# Tuning a minibinder against a Bacillus suppressor of fused domain protein

The starting design was a 65-residue minibinder modelled against a suppressor of fused domain protein from the Bacillus cereus group.

Target sequence: MLYVLEFPKNEDRPVWTYVTLGMSAEYMTNGAKGELIWLNANRNDEIIDLLAGLAHYPFIDETSFDYGDTISNADAESDFSMNVLLVSPAVIEAGESPELMEFFEEKELDLFWLLSIHQAEKEYMMEQGDGDISVLFDLWLEKEIDTETFCDPYRLSTV

Starting binder: MEVEFREDGTIIIKPDPGDTLEKLLKLIEAIYEFIMEYYEKGLEDLSKEEEEEIIEEIVKKVEKQ

The predicted pose of the binder on its target:
């Protein structure tokens, strides 16, 4: 069974939050178990369908999610202007929701933040950082991009 | 908080004024534990209606905490 929880944004958390529950019922090929999280500036029910599909992907294709992975096959029917998903550590939740991260840690579960980026940003990460996500986060920190802009699916490329 | 069930399995959480992130995290934990019990005990014969009743009971229990 697979659930997708949709949490509305509020004054303290200016993004809609989508979390899967049930992907962690099976081990991926790398021996990990986890769930997906998606942060979005606006409500969008297409994210639910996207996450439900992606939560099955490792088990259909006999693969795994790892931090730093990218998924470049964005559906043209998607309401996203960006066509790359970066598999990131949940760095926002680590700072803002330590109890959630403690729950995941105690259960030995990963929480994979699926983050929309531009193809040019993926290329920057690969060329300037040799696949290290931190070069993108350092860039975005330097540019002072706020959370709502960062989670806007229509944002411009930062490179 | 209000809970809505979609036929695609989505749970939509609508917080009330005063609902906390702590309650939402407790809800995530409680649903996760139900999912693990479901697979561990082989509860695949639950109807959709029975499953929704269990989720509604979980939400009520979290609301009381």
């Amino acid at each position: 069974m697979l659930y997708v929880l949709e949490f509305p944004k509020n004054e303290d958390r200016p993004v809609w939050t989508y979390v899967t529950l049930g992907m962690s019922a099976e081990y991926m090929t790398n021996g990990a178990k986890g769930e997906l999280i998606w942060l979005n500036a606006n409500r969008n029910d297409e994210i639910i369908d996207l996450l439900a599909g992606l939560a099955h992907y490792p088990f259909i294709d006999e693969t795994s999610f790892d931090y730093g992975d990218t998924i470049s096959n964005a559906d043209a029917e998607s309401d996203f202007s960006m066509n790359v998903l970066l598999v990131s550590p949940a760095v926002i939740e680590a700072g803002e929701s330590p109890e959630l991260m403690e729950f995941f840690e105690e259960k030995e579960l990963d929480l994979f933040w699926l983050l929309s980026i531009h193809q040019a940003e993926k290329e920057y990460m690969m060329e300037q950082g040799d696949g290290d996500i931190s070069v993108l986060f350092d860039l975005w920190l330097e540019k002072e991009i706020d959370t709502e802009t960062f989670c806007d699916p229509y944002r411009l490329s930062t490179v | 908080m209000e809970v809505e069930f979609r036929e695609d399995g989505t749970i939509i959480i609508k917080p009330d004024p005063g609902d906390t992130l702590e309650k939402l995290l407790k809800l995530i934990e409680a649903i996760y534990e139900f999912i693990m019990e479901y697979y561990e005990k082989g509860l695949e014969d639950l109807s959709k209606e029975e499953e929704e009743e269990i989720i509604e009971e979980i939400v009520k229990k979290v609301e009381k905490q």

The binder's second strand paired with a target strand through backbone hydrogen bonds to V4 and E6. Its first helix lay across a largely hydrophobic target surface including M1, F7, L21 and F103, while its second helix touched target Y3. All structures and binding effects here came from computation rather than measurement. Each mutant was built on the working design, meaning the best binder up to that point.

## The paired strand and the helices beside it

The first mutant was I12L, at a binder strand position with no steady target contact. With I12L in place, predicted binding stayed about level. The leucine rested against target E6, apparently to little benefit, and the working design kept isoleucine.

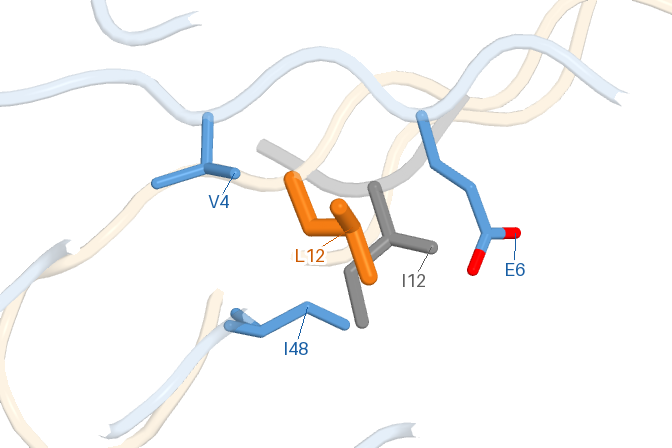
I12L near target V4, E6 and I48, with the old binder overlaid on the new pose (old side chain gray, new orange, target blue). Dashes in these pictures mark polar contacts in a single prediction; the discussion ignores those that don't recur across predictions.

Next came G9F+L24Y+F34T. Binder G9, on the strand, had grazed target L2, while L24 and F34 on the first helix had touched target F7 and M1, respectively. The computed verdict was destabilizing for binding, and the set was dropped. F9 still only grazed the target, Y24 added a hydrogen bond to the target's E6 backbone, and T34 made no steady contact. Losing the aromatic cover over target M1 may have outweighed the new bond.

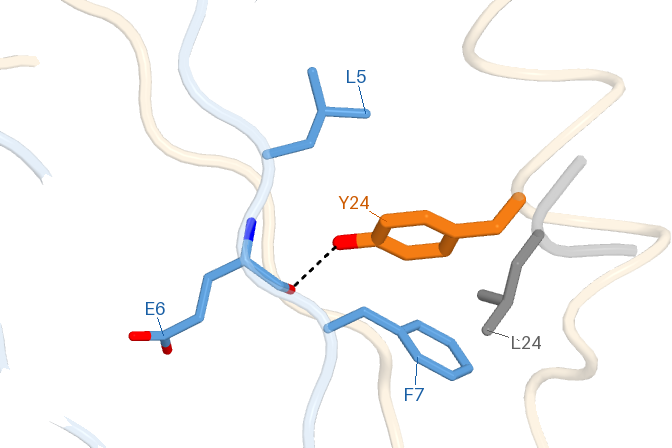
L24Y beside target L5, E6 and F7.

Y32F+Y39L+E51D altered both helices. Binder Y32 had lain against target F103, K107 and L109, Y39 had hydrogen-bonded to the target's M1 backbone, and E51 to target Y3. For this mutant, the interface was predicted to bind worse, so it was set aside. Both hydrogen bonds vanished, and F32 no longer touched target F103. Any of these losses could have contributed.

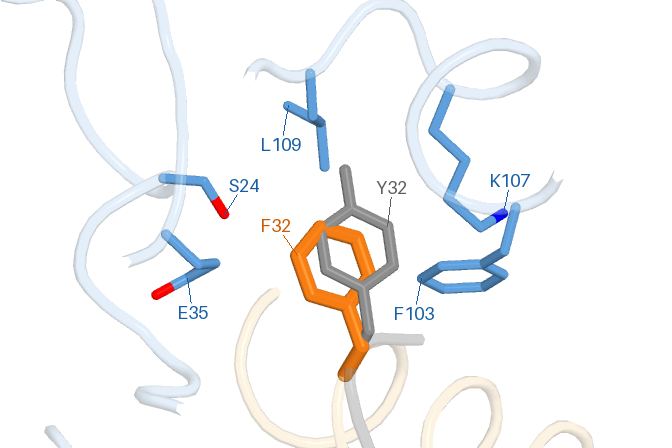
Y32F among target S24, E35, F103, K107 and L109.

I11L changed a strand residue that packed against target Y3 and paired with the backbone of target V4. The binder bearing it was expected to engage the target about as tightly as the working design, which stayed unchanged. Leucine preserved both interactions, suggesting that either branching pattern fitted.

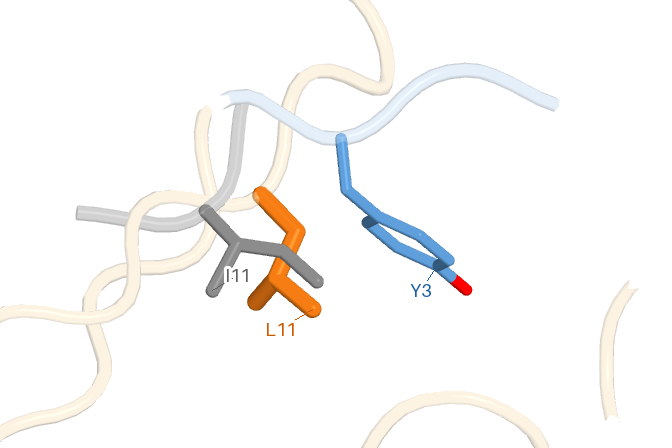
I11L against target Y3, with the old binder overlaid on the new pose.

In D8G+L24F+I35F, the binder's loop residue D8 had made no lasting contact, L24 had touched target F7, and I35 target M1 and L21. With these in place, modelled binding fell, and none was kept. F24 reached target L5 as well, while F35 traded target L21 for G22 and A25. Binder I28 lost target F7 and binder Y39 lost its hydrogen bond, so the larger rings may have displaced useful neighbours.

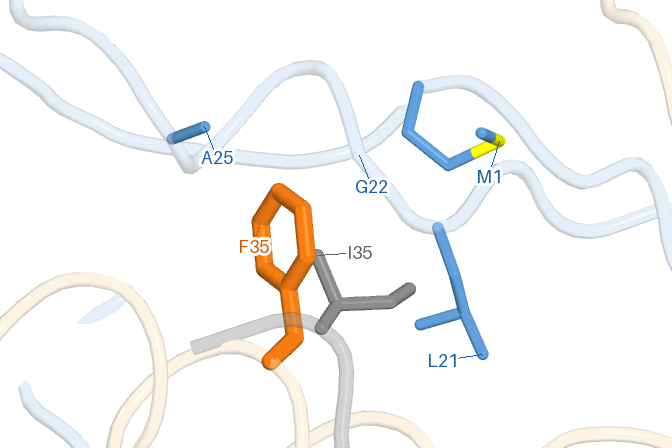
I35F with target M1, L21, G22 and A25.

D8E+G9D+T10V covered the entry to the paired strand, where binder D8 had been free of the target and G9 and T10 had only brushed target L2 and V4. The prediction came back neutral for binding, and the working design stood. V10 made glancing contacts with target L2, V4, I48 and A52, while the new acids engaged little or nothing. Elsewhere, binder I13 gained target L5 and E51 lost its hydrogen bond, possibly offsetting each other.

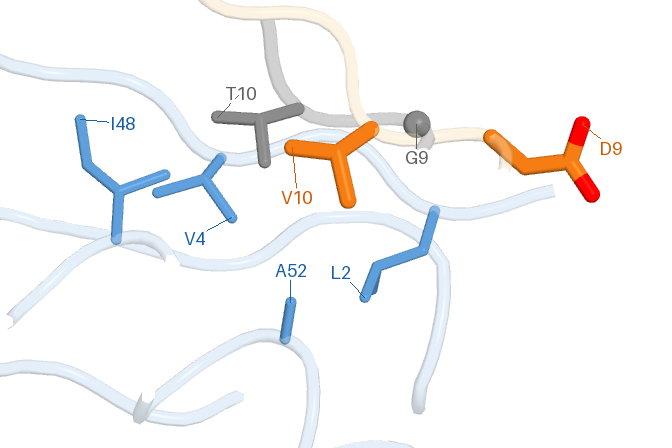
T10V and G9D near target L2, V4, I48 and A52, with the old binder overlaid on the new pose.

I13Y+F34W+I35L involved binder I13, backbone-paired with target E6, and F34 and I35, which both covered target M1. The resulting interface was computed to bind worse and was not retained. Y13 touched target L5 but lost the backbone bond, W34 added target Y3, and L35 kept the isoleucine's partners. Disturbed strand pairing was a plausible cause, although I13Y was never tested alone.

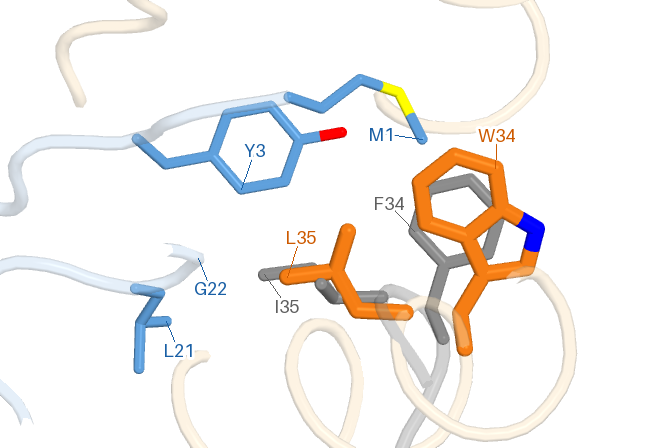
I35L and F34W beside target M1, Y3, L21 and G22.

## Around target F7 and F103

L24E put an acid early in the binder's first helix, where leucine had leaned on target F7. The binder bearing L24E was predicted to engage the target far more tightly than the working design, and took its place. Glutamate retained the F7 contact and formed a salt bridge with target R13. Its methylene groups probably supplied the packing while its carboxylate reached a charge that leucine could not use.

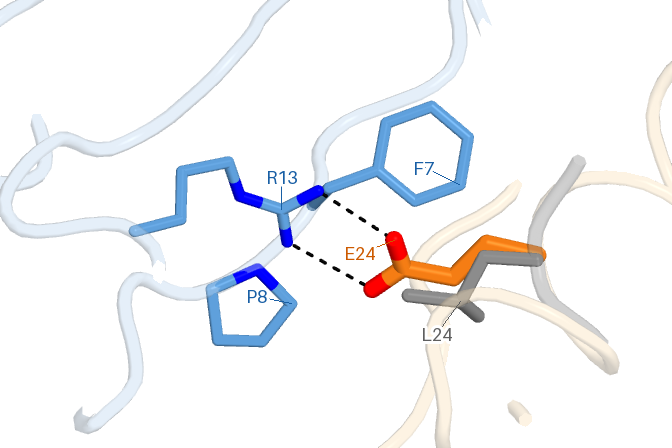
L24E with target F7, P8 and R13.

K14R+I28T+E29D followed on that background. Binder K14 had touched target E6 and bridged to D45, I28 had contacted target F7, L21 and F103, and E29 had rested on target F103. With the trio in place, predicted binding rose, and all three were carried forward. R14 added a salt bridge to target E6, though it remained near the like charge of target R43. T28 sat against target L5, L21 and F103, and both D29 and the unchanged binder E33 bridged to target K107. Better charge pairing was a likely explanation, but no single substitution could be credited.

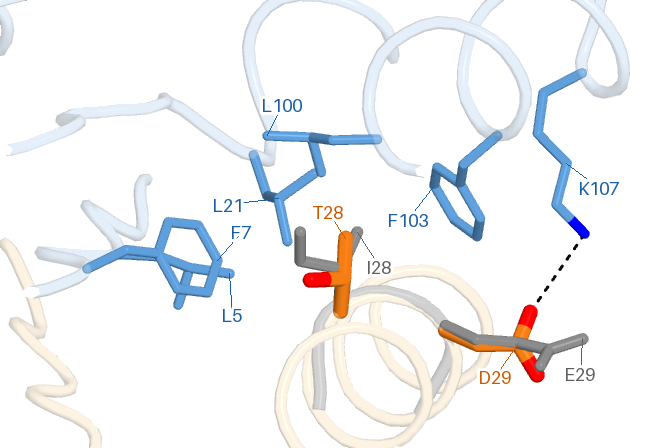
I28T and E29D among target L5, F7, L21, L100, F103 and K107.

Y32K replaced the binder ring lying against target F103, K107 and L109. The computed verdict was strongly destabilizing for binding, so tyrosine stayed. The mutant could not be placed reliably on the target, leaving no new contacts to interpret. Presumably lysine both gave up broad ring packing and brought a positive charge too close to target K107.

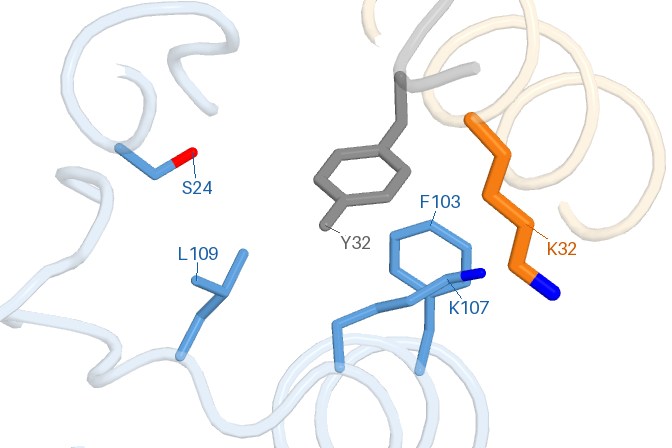
Y32K laid onto the earlier design's pose, near target S24, F103, K107 and L109.

## Side chains along the strand pair

I11D+R14E+L27E introduced three acids. Binder I11 had packed against target Y3 and paired with L2 and V4, R14 had bridged to target E6 and D45, and L27 on the first helix had skimmed target L5. For this mutant, the interface was predicted to bind far worse, and it was discarded. No dependable bound arrangement emerged. Charge repulsion at position 14 and burial of an acid at position 11 were both reasonable suspects.

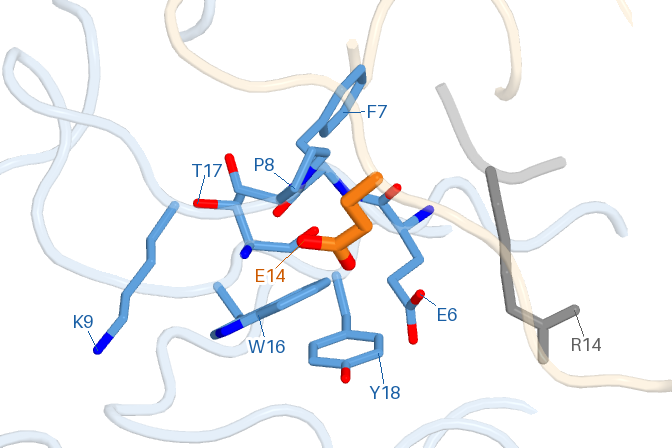
R14E laid onto the earlier design's pose, with target residues including E6, F7, P8 and K9.

I12F enlarged a binder strand residue that by now touched target I48. The binder carrying it was expected to hold the target less tightly than the working design, so isoleucine remained. The ring contacted target E6 as well as I48, but binder R14 lost its bridge to target D45, and binder D8 came near the like charge of target D49. The extra bulk may have upset the surrounding charge pairs.

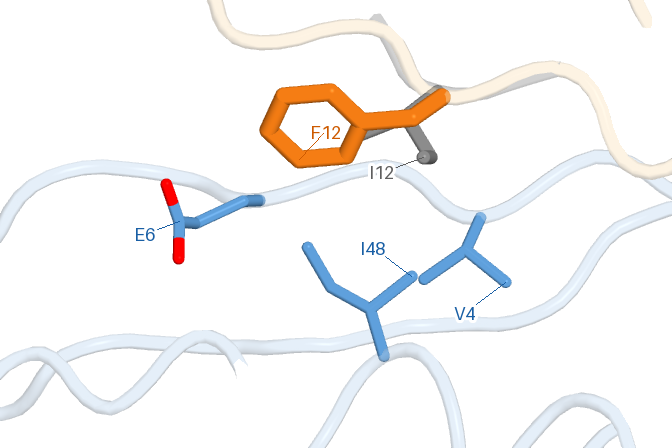
I12F beside target V4, E6 and I48.

## Across the helical face and adjoining strand

I35V trimmed a first-helix side chain that had contacted target Y3, L21 and G22. With valine in place, modelled binding held roughly steady, and the substitution was not adopted. V35 kept only target Y3, while binder M36 picked up target A25, perhaps making up the difference.

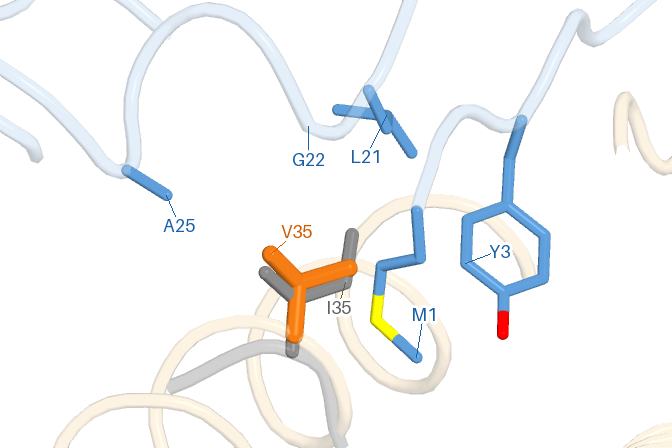
I35V among target M1, Y3, L21, G22 and A25.

E24L+E33R+I55V changed the binder acids paired with target R13 and K107, along with a second-helix residue resting on target Y3. The set was judged destabilizing for predicted binding and left behind. L24 touched target F7 and P8, R33 found no steady partner, and V55 still met target Y3. The missing salt bridges were the likely cost, in line with the earlier result for L24E alone.

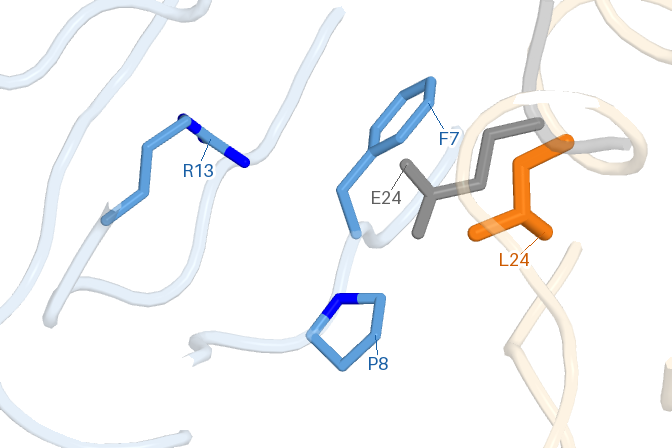
E24L with target F7, P8 and R13.

In I13N+E24D+Y32R, binder I13 had paired with target V4 and E6 and touched L5, E24 had engaged target F7 and R13, and Y32 had covered the patch around target F103. This interface was computed to bind far worse, and the working design stood. N13 preserved the strand contacts, but D24 lost the salt bridge and only brushed target L5 and F7, while R32 shifted to target Y3 and L21. Aspartate may have been too short, and losing the ring probably hurt too, as with Y32K.

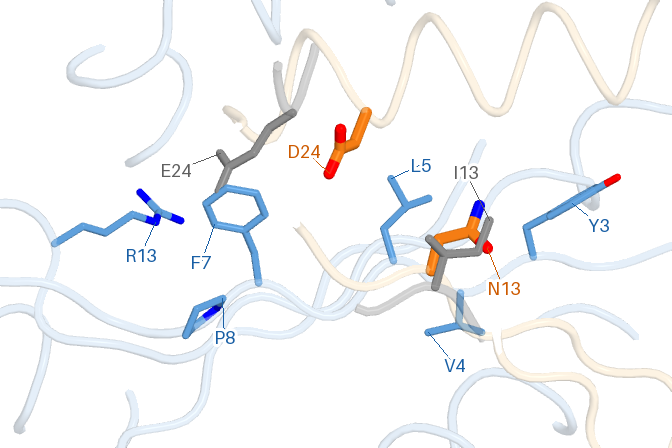
I13N and E24D near target Y3, V4, L5, F7, P8 and R13.

I13S+D29S+Y39R changed that same strand residue, along with binder D29, which had engaged target F103 and K107, and Y39, which had touched target M1 and A25. The binder bearing them was predicted to engage far less tightly than the working design and was dropped. S13 kept the backbone pairing but exchanged target L5 for Y3, and S29 lost the salt bridge. R39 bridged to target E26 but gave up its packing and hydrogen bond with M1. The new charge pair apparently could not repay such scattered losses.

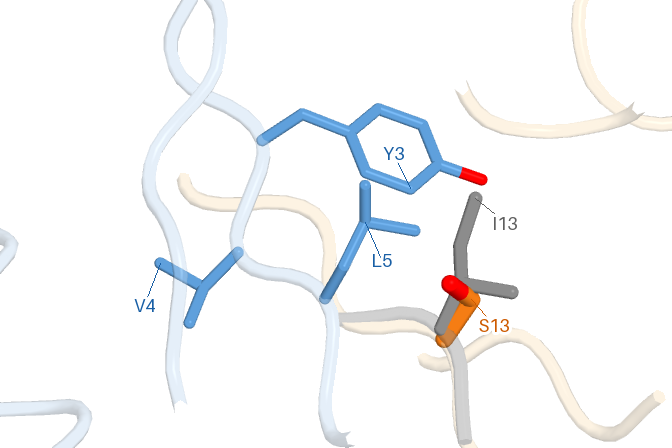
I13S beside target Y3, V4 and L5.

T28M+D29E+I55V involved binder T28, against target L5, L21 and F103, D29, bridged to target K107, and I55, against target Y3. With these in place, predicted binding stayed about level, and they were not taken up. M28 spread across target L5, F7, L100, F103 and F104, while E29 and V55 kept their predecessors' contacts. Binder E33 lost its bridge to target K107, which may have cancelled any packing gain.

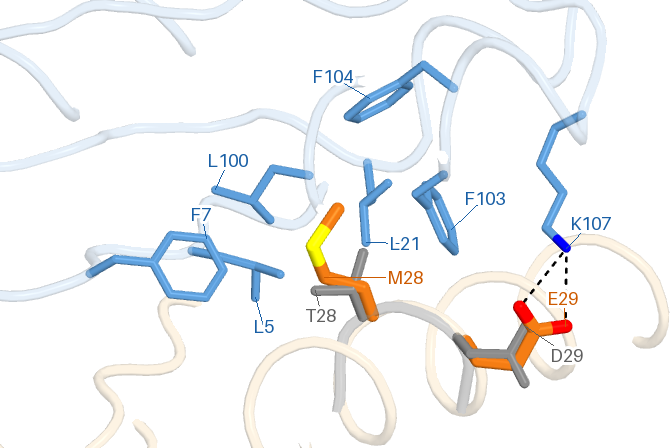
T28M and D29E among target L5, F7, L21, L100, F103, F104 and K107.

## The interface as a whole

The best design overall was K14R+L24E+I28T+E29D, predicted to bind far better than the start, with a confidently modelled interface.

Final binder: MEVEFREDGTIIIRPDPGDTLEKELKLTDAIYEFIMEYYEKGLEDLSKEEEEEIIEEIVKKVEKQ

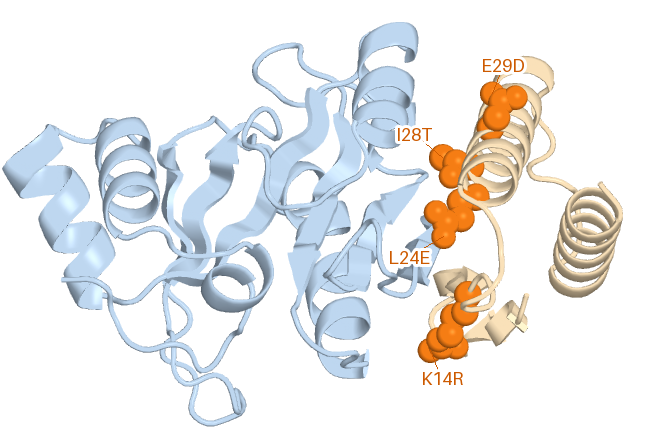
The final complex, with the target pale blue, the binder pale orange and the side chains that differ from the start as orange spheres.

The predictions favored a paired strand and a hydrophobic helical face, bordered by complementary charges. The clearest evidence was for glutamate at binder position 24, long enough to lie on target F7 and reach R13, and for tyrosine over lysine at position 32, against target F103, K107 and L109. Support for arginine at 14, facing target E6 and D45, and acids at 29 and 33, facing target K107, came only from combined substitutions. The same caution applied to keeping binder I13 in the strand pair and F34, Y39 and E51 around target M1 and Y3.

The models tolerated leucine at binder position 11 or 12, valine at 35 and, within a combination, methionine at 28 and valine at 55. They disfavored phenylalanine at 12, a positive charge at 32, and sets that put acids at 11 and 14, shortened the acid at 24, or placed aromatic rings at 13, 24 or 35. Touching more of the target did not reliably improve predicted binding, and both gains came with new salt bridges while the strand pairing and most of the packing survived.